Minibinder replacements against a DinB superfamily protein

A proline, the first of two in a row, sat at the heart of this site on a DinB superfamily protein from the Terrabacteria group. Together with leucines from a neighbouring helix it formed a nonpolar patch, bordered by several acidic side chains and an arginine.

Target sequence: MTKTMTVREAEARLRGWIRELPPLLADRSEEALKVRPEPGRWSQLEILGHLCDSALHNLMRFVRIRIEPQPLPLTPYAQDDWVSGQRYQAASYDHVLSLWLALNTRIADVWAGLPEGGGEWTFLRPDGTTITLELWAEDYVLHLEHHLRAMNID

Starting minibinder, 91 residues: SELSPEEAARENERLSRIYDELREEFESNNYDDLAAAAFFLLLEQYLDALARAIEDGNLRKARRLIRAIRRVMRLVEEERRSGRSSSRSKA

The two are predicted to dock like this:
Amino acid sequence: MTKTMTVREAEARLRGWIRELPPLLADRSEEALKVRPEPGRWSQLEILGHLCDSALHNLMRFVRIRIEPQPLPLTPYAQDDWVSGQRYQAASYDHVLSLWLALNTRIADVWAGLPEGGGEWTFLRPDGTTITLELWAEDYVLHLEHHLRAMNID
Amino acid sequence: SELSPEEAARENERLSRIYDELREEFESNNYDDLAAAAFFLLLEQYLDALARAIEDGNLRKARRLIRAIRRVMRLVEEERRSGRSSSRSKA
Repeated sequence: MTKTMTVREAEARLRGWIRELPPLLADRSEEALKVRPEPGRWSQLEILGHLCDSALHNLMRFVRIRIEPQPLPLTPYAQDDWVSGQRYQAASYDHVLSLWLALNTRIADVWAGLPEGGGEWTFLRPDGTTITLELWAEDYVLHLEHHLRAMNID
Repeated sequence: SELSPEEAARENERLSRIYDELREEFESNNYDDLAAAAFFLLLEQYLDALARAIEDGNLRKARRLIRAIRRVMRLVEEERRSGRSSSRSKA
């Protein structure tokens, strides 16, 4: 069992997905991407949209932790309301994928620019426990990969 | 119907040249539109993948990537025209 990614390892893994996800999705039809498998379940396009929402919220966290008091709160957001409020199900697939690329490229660059010791900076979870930036970056990549598997991407 | 290696190589060169021209125009007009910048990132990944597919002899993948690149290039052109008519390119 793999222990913990360093921030450098998380960055490399994220940049791998930035390079590989677009061509892996290039031959999927927009019609197929918009099928919801059951009422109340996200389509693949909505899953990609959720990954954009995750990237947006986490990009702000990774920037703010450098400049605001620590531990920086990890304020939760209403994920289903975000996906519907962004209207990903009605959006152009190319637009959503391009948004995902832009946000994750910024995250990767922010991670690459962290000073020595930045991986030890702390976030505050809603339950009152703390987590290091290094562990949260790992959680971010694992969450991304979890949803990619739900889109049948290995 | 199937793409030949020669056709794929010519199209890769043509699309790469069009990409360079669009990129230069975007930079010269100081586009600050996140959507346009995001489409260029997508095109970069598709063009890299096209080159790899050609090297691997995967001409079916190359054909799909060519179609995707052409589709996204039309979106970039639409964004440029929208930005110019709304004066966003003057910022």

All structures and effects described here were computed by modelling each complex and assessing its interface, and none was measured. The binder met the target with its second and third helices. Each trial was made on the running best, initially the starting design.

Trial 1 made the replacement R52N in binder helix 2, where the arginine formed a salt bridge with target E20 and lay near the like charge of target R19. Predicted affinity decreased sharply, and the variant could not be placed reliably on the target. Asparagine is short and neutral, so the salt bridge may have been worth more than any relief from repulsion.

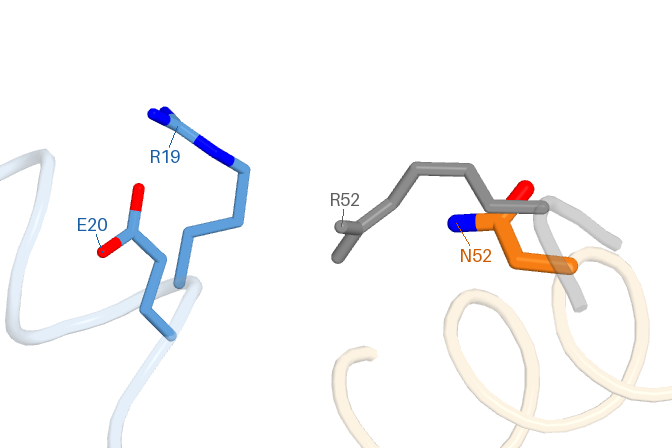
Binder R52N beside target R19 and E20, with the old side chain gray, the new one orange and target residues blue. These views use one predicted model apiece and draw its polar contacts as dashes; the text counts only contacts that most of the models share.

Trial 2 tried R52P, removing the same partner of target E20. This was expected to hurt, though less than asparagine, and the binding position was uncertain. Proline cannot form a salt bridge and tends to disrupt helices, which could explain the decrease but not why it was milder.

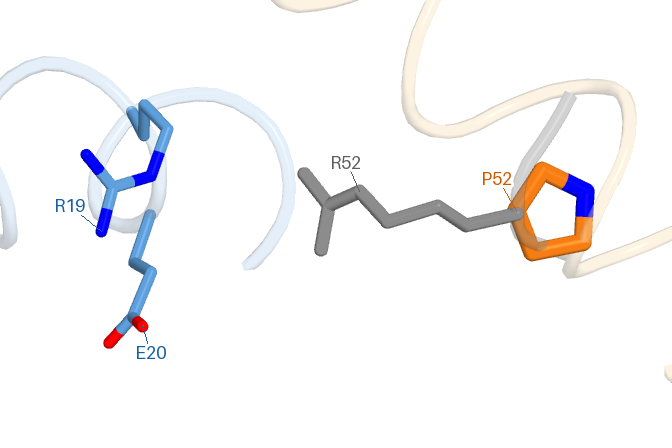
Binder R52P with target R19 and E20.

Trial 3 combined L42Y and R52A in helix 2. Binder L42 had rested against target P22, L97 and L101, while R52 paired with target E20. There was a large decrease in predicted affinity, and no dependable model of the complex. Tyrosine may have crowded the nonpolar patch, but its effect could not be separated from losing the arginine.

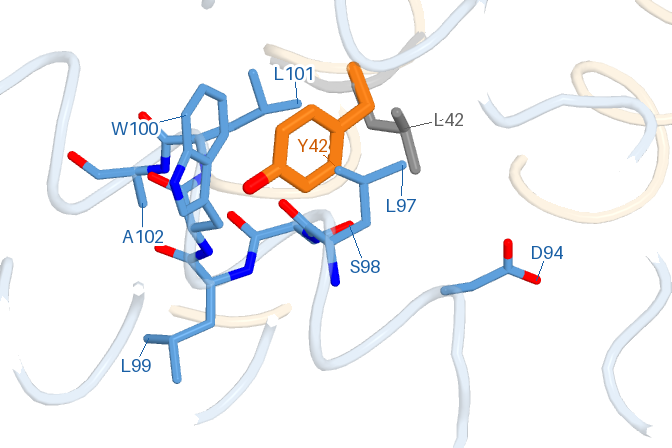
Binder L42Y laid onto the earlier design's pose, near target residues including L97, S98 and L101.

Trial 4 paired Y46R in helix 2 with L75Q in helix 3. The tyrosine had touched target P22, and the leucine target D94. The pair was expected to hurt badly, and its contacts could not be read with confidence. Both replacements put more polar groups at packing positions, so either might have been responsible.

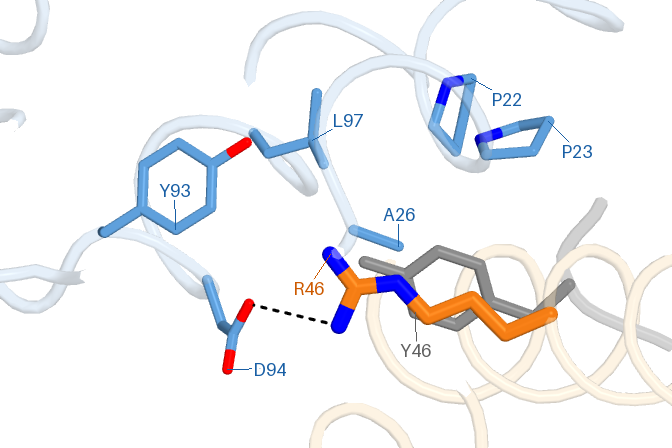
Binder Y46R among target P22, P23, A26, Y93, D94 and L97.

In trial 5, F39L and L42M came together in helix 2. Binder F39 had lain across target D94, H95 and S98, and L42 against target P22, L97 and L101. Predicted affinity decreased, with no clear placement of the binder. Both new side chains were nonpolar, which suggested a problem of shape at one position or both.

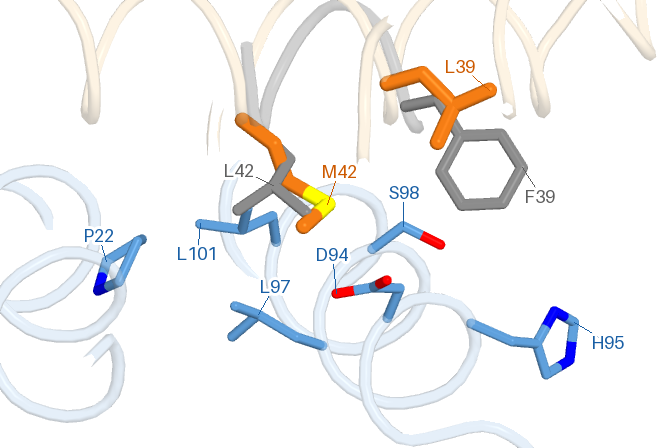
Binder L42M and F39L with target P22, D94, H95, L97, S98 and L101.

Trial 6 introduced A38E and D48T in helix 2, where the alanine sat against target S98 and the aspartate only grazed target R19. Predicted affinity decreased steeply, and the modelled arrangement was unreliable. Glutamate may have been too large for the alanine's place, or removing a negative charge near R19 may have mattered.

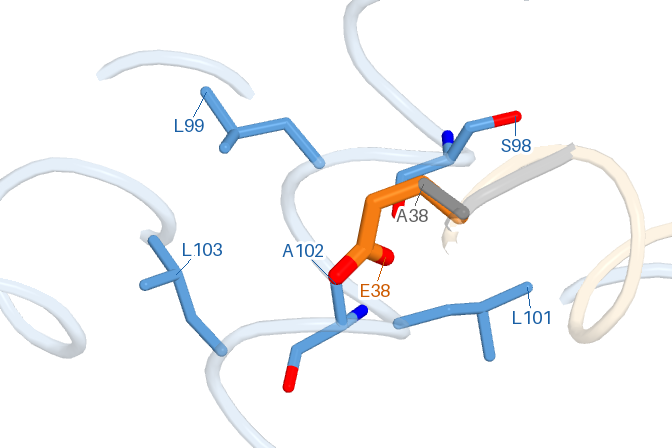
Binder A38E laid onto the earlier design's pose, near target S98, L99, L101, A102 and L103.

Trial 7 tested Q45E, at a helix 2 position that contacted target I18, P22 and L101. The replacement was expected to hurt greatly, and no trustworthy complex emerged. Glutamate has nearly the shape of glutamine, so the likely cost was burying a charge among nonpolar side chains.

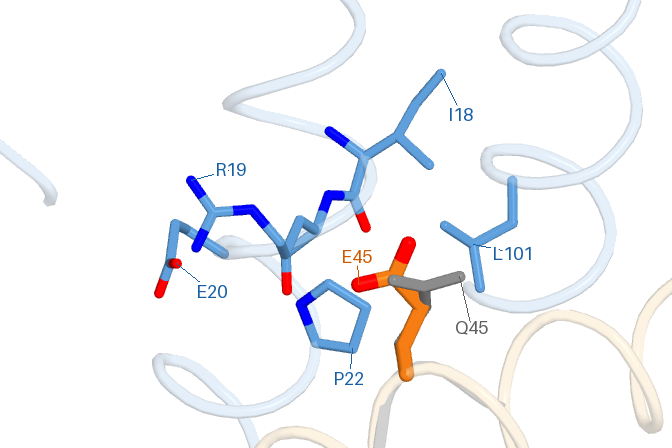
Binder Q45E laid onto the earlier design's pose, with target I18, R19, E20, P22 and L101.

Trial 8 made F39L alone, replacing the ring that spanned target D94, H95 and S98. Predicted affinity increased, and this became the running best. The leucine touched only H95, but binder L42 gained contact with target S98, and binder V72 with target D94. The smaller side chain perhaps let its neighbours settle closer. The result also pointed to L42M as the harmful addition in trial 5.

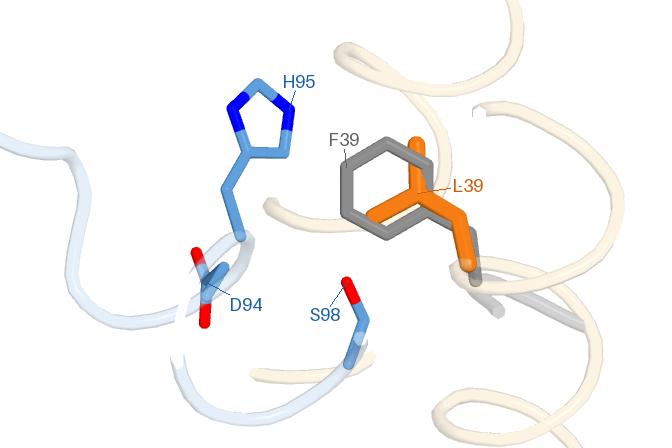
Binder F39L with target D94, H95 and S98.

Trial 9 applied L39N to the new leucine beside target H95. A large decrease in predicted affinity followed, leaving the binder's position in doubt. Asparagine is close to leucine in size but polar, so this position seemed to need nonpolar surface as well as moderate bulk.

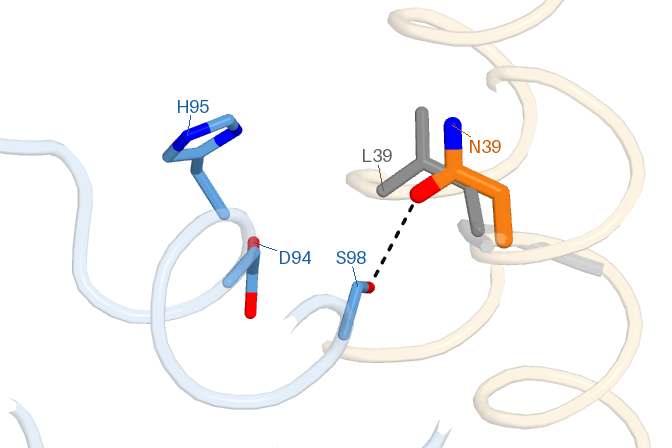
Binder L39N with target D94, H95 and S98.

Trial 10 brought R64A and L65Y into helix 3. The arginine had formed a salt bridge with target D27, and the leucine had leaned on target P23. Predicted affinity was essentially unchanged, and neither replacement was kept. Binder Y65 reached target A26 as well as P23, while A64 made no lasting contact and binder K61 lost its hold on P23. Gains and losses may have cancelled.

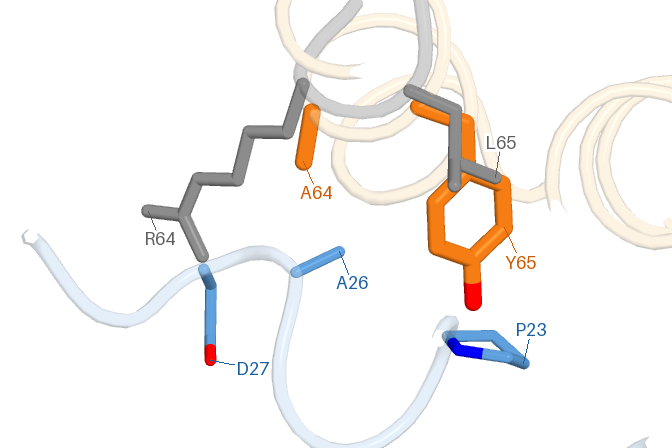
Binder L65Y and R64A with target P23, A26 and D27.

Trial 11 placed S28R in helix 1, where the serine had no consistent contact with the target. Predicted affinity stayed about level, and the running best stood. The arginine found no partner either, probably because it was too far from the interface.

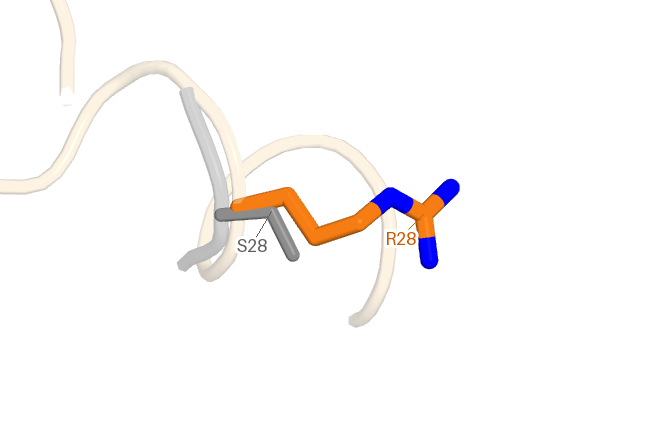
Binder S28R, with no target residue close enough to be drawn.

Trial 12 made A68R in helix 3, where the alanine just brushed target A26. It was expected to help and was carried forward with F39L. The arginine hydrogen-bonded to the backbone of target A26 and R28 and lay against target A26 and Y93. Binder K61 traded its packing on target P23 for a hydrogen bond to that residue's backbone and a salt bridge with target D27, and binder R71 gained a salt bridge with target E30. The long side chain probably bridged a gap to backbone oxygens that alanine could not use.

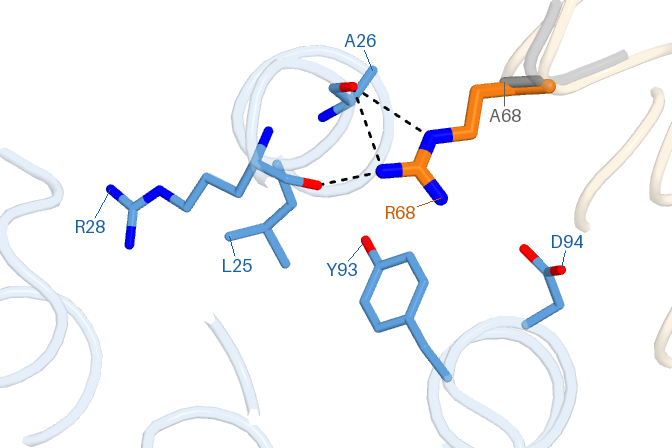
Binder A68R with target L25, A26, R28, Y93 and D94.

Trial 13 combined R52K and L75I. In the running best, binder R52 lay against target R19 while pairing with E20, and binder L75 touched target D94. Together the replacements were expected to hurt severely, and they yielded no credible binding geometry. Lysine keeps the charge with less reach, and isoleucine branches nearer the backbone, so either change of shape could have been the cause.

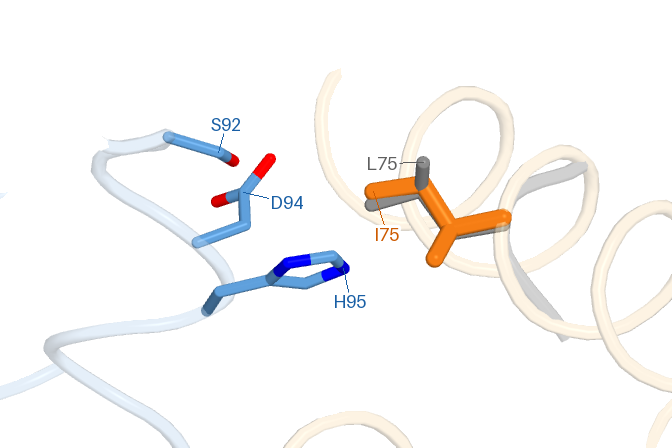
Binder L75I with target S92, D94 and H95.

Trial 14 tried R52Y at the same position beside target R19 and E20. Predicted affinity decreased greatly, and the new contacts were uncertain. A large aromatic side chain apparently could not stand in for the arginine's charged tip.

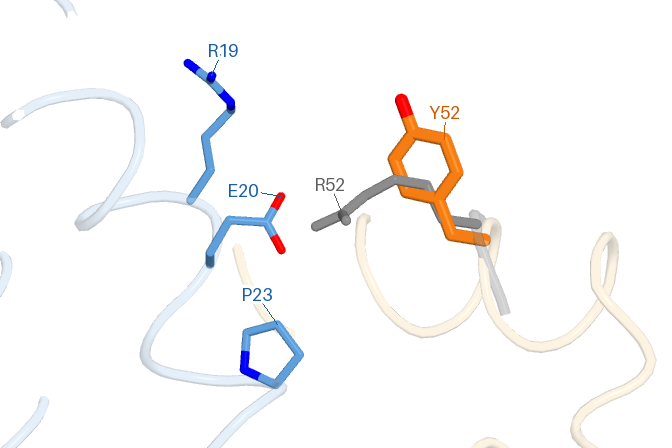
Binder R52Y with target R19, E20 and P23.

Trial 15 made L42I, at a leucine by then surrounded by target P22, D94, L97, S98 and L101. The decrease in predicted affinity was large, with no well-defined complex. Since the two side chains are isomers, the pocket probably depended on leucine's exact shape, consistent with the variants carrying methionine and tyrosine.

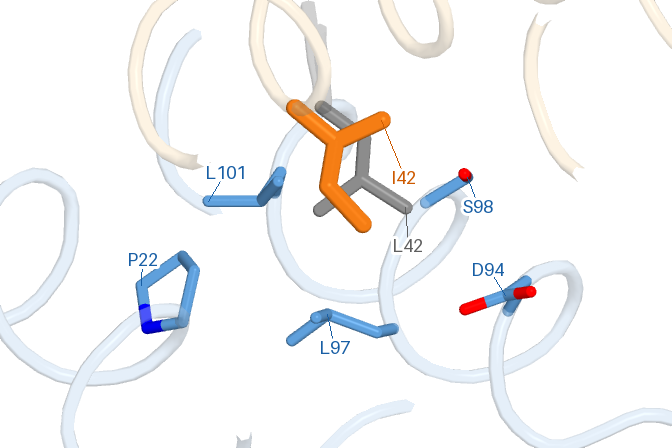
Binder L42I with target P22, D94, L97, S98 and L101.

Trial 16 tested R52Q, again changing the residue that met target R19 and E20. Glutamine was expected to hurt a great deal, and the binder had no convincing placement. Hydrogen-bonding ability alone seemed insufficient, and every variant here fitted a need for both arginine's reach and its charge.

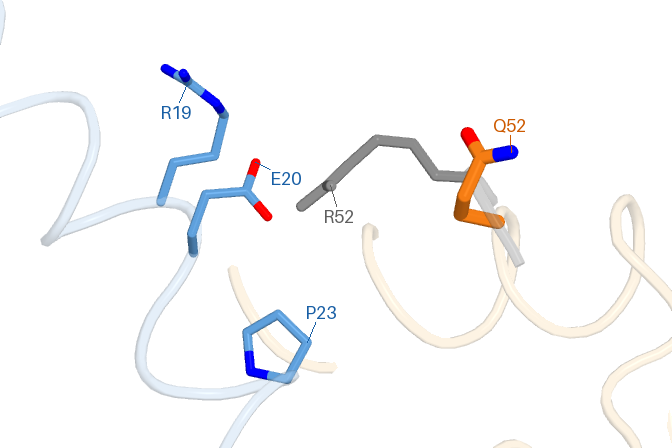
Binder R52Q with target R19, E20 and P23.

Trial 17 joined L41Q in helix 2 with R68S in helix 3. The leucine had touched target A102, while the arginine held the backbone of target A26 and R28 and contacted Y93. Predicted affinity decreased sharply. Binder Q41 met target L101 and hydrogen-bonded to T105, but binder S68 hardly reached target A26. Binder K61 lost its bonds to target P23 and D27, and binder D48 lost a salt bridge with target R19. Dismantling the network around R68 was a plausible cause, although L41Q may have contributed.

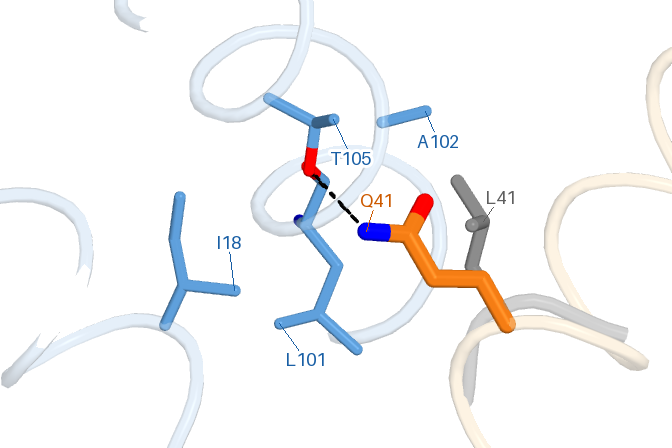
Binder L41Q with target I18, L101, A102 and T105.

Trial 18 paired Q45V with R64N. The glutamine had contacted target I18, P22 and L101, and the arginine had formed a salt bridge with target D27. Predicted affinity increased, and both replacements were kept. Binder V45 sat against target R19, P22 and L101, while N64 stayed against target D27 and hydrogen-bonded to it. Valine may have suited the nonpolar patch, and asparagine may have sufficed with binder K61 already paired to D27, but neither was tested alone.

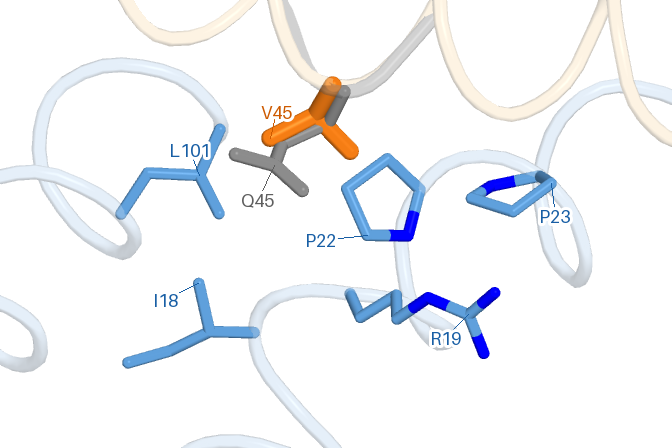
Binder Q45V with target I18, R19, P22, P23 and L101.

The best design overall carried F39L, Q45V, R64N and A68R. Its predicted affinity was far higher than at the start, and its interface was modelled with confidence.

Final sequence: SELSPEEAARENERLSRIYDELREEFESNNYDDLAAAALFLLLEVYLDALARAIEDGNLRKARNLIRRIRRVMRLVEEERRSGRSSSRSKA

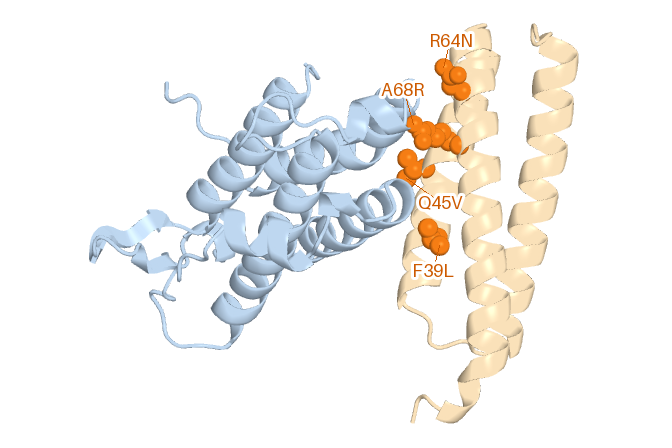
The whole final complex, with the target pale blue, the binder pale orange and the side chains that differ from the start as orange spheres.

The predictions favored a nonpolar face on binder helix 2, centred on leucine at 42 against target P22, L97 and L101. Leucine was preferred at 39 beside target H95, valine was accommodated at 45, and binder A38, L41, Y46 and A49 completed the face. Around it they favored long, positive side chains: arginine at 52 for target E20 and arginine at 68 for the backbone of target A26 and R28. Binder K61 and N64 met target D27, and binder R71 met target E30 and D94.

They disfavored replacing binder R52, reshaping L42, or putting asparagine at 39 or a negative charge at 45. Replacements at 38, 41, 46, 48 and 75, and serine at 68, fared poorly only as members of pairs, so their individual costs remained unknown.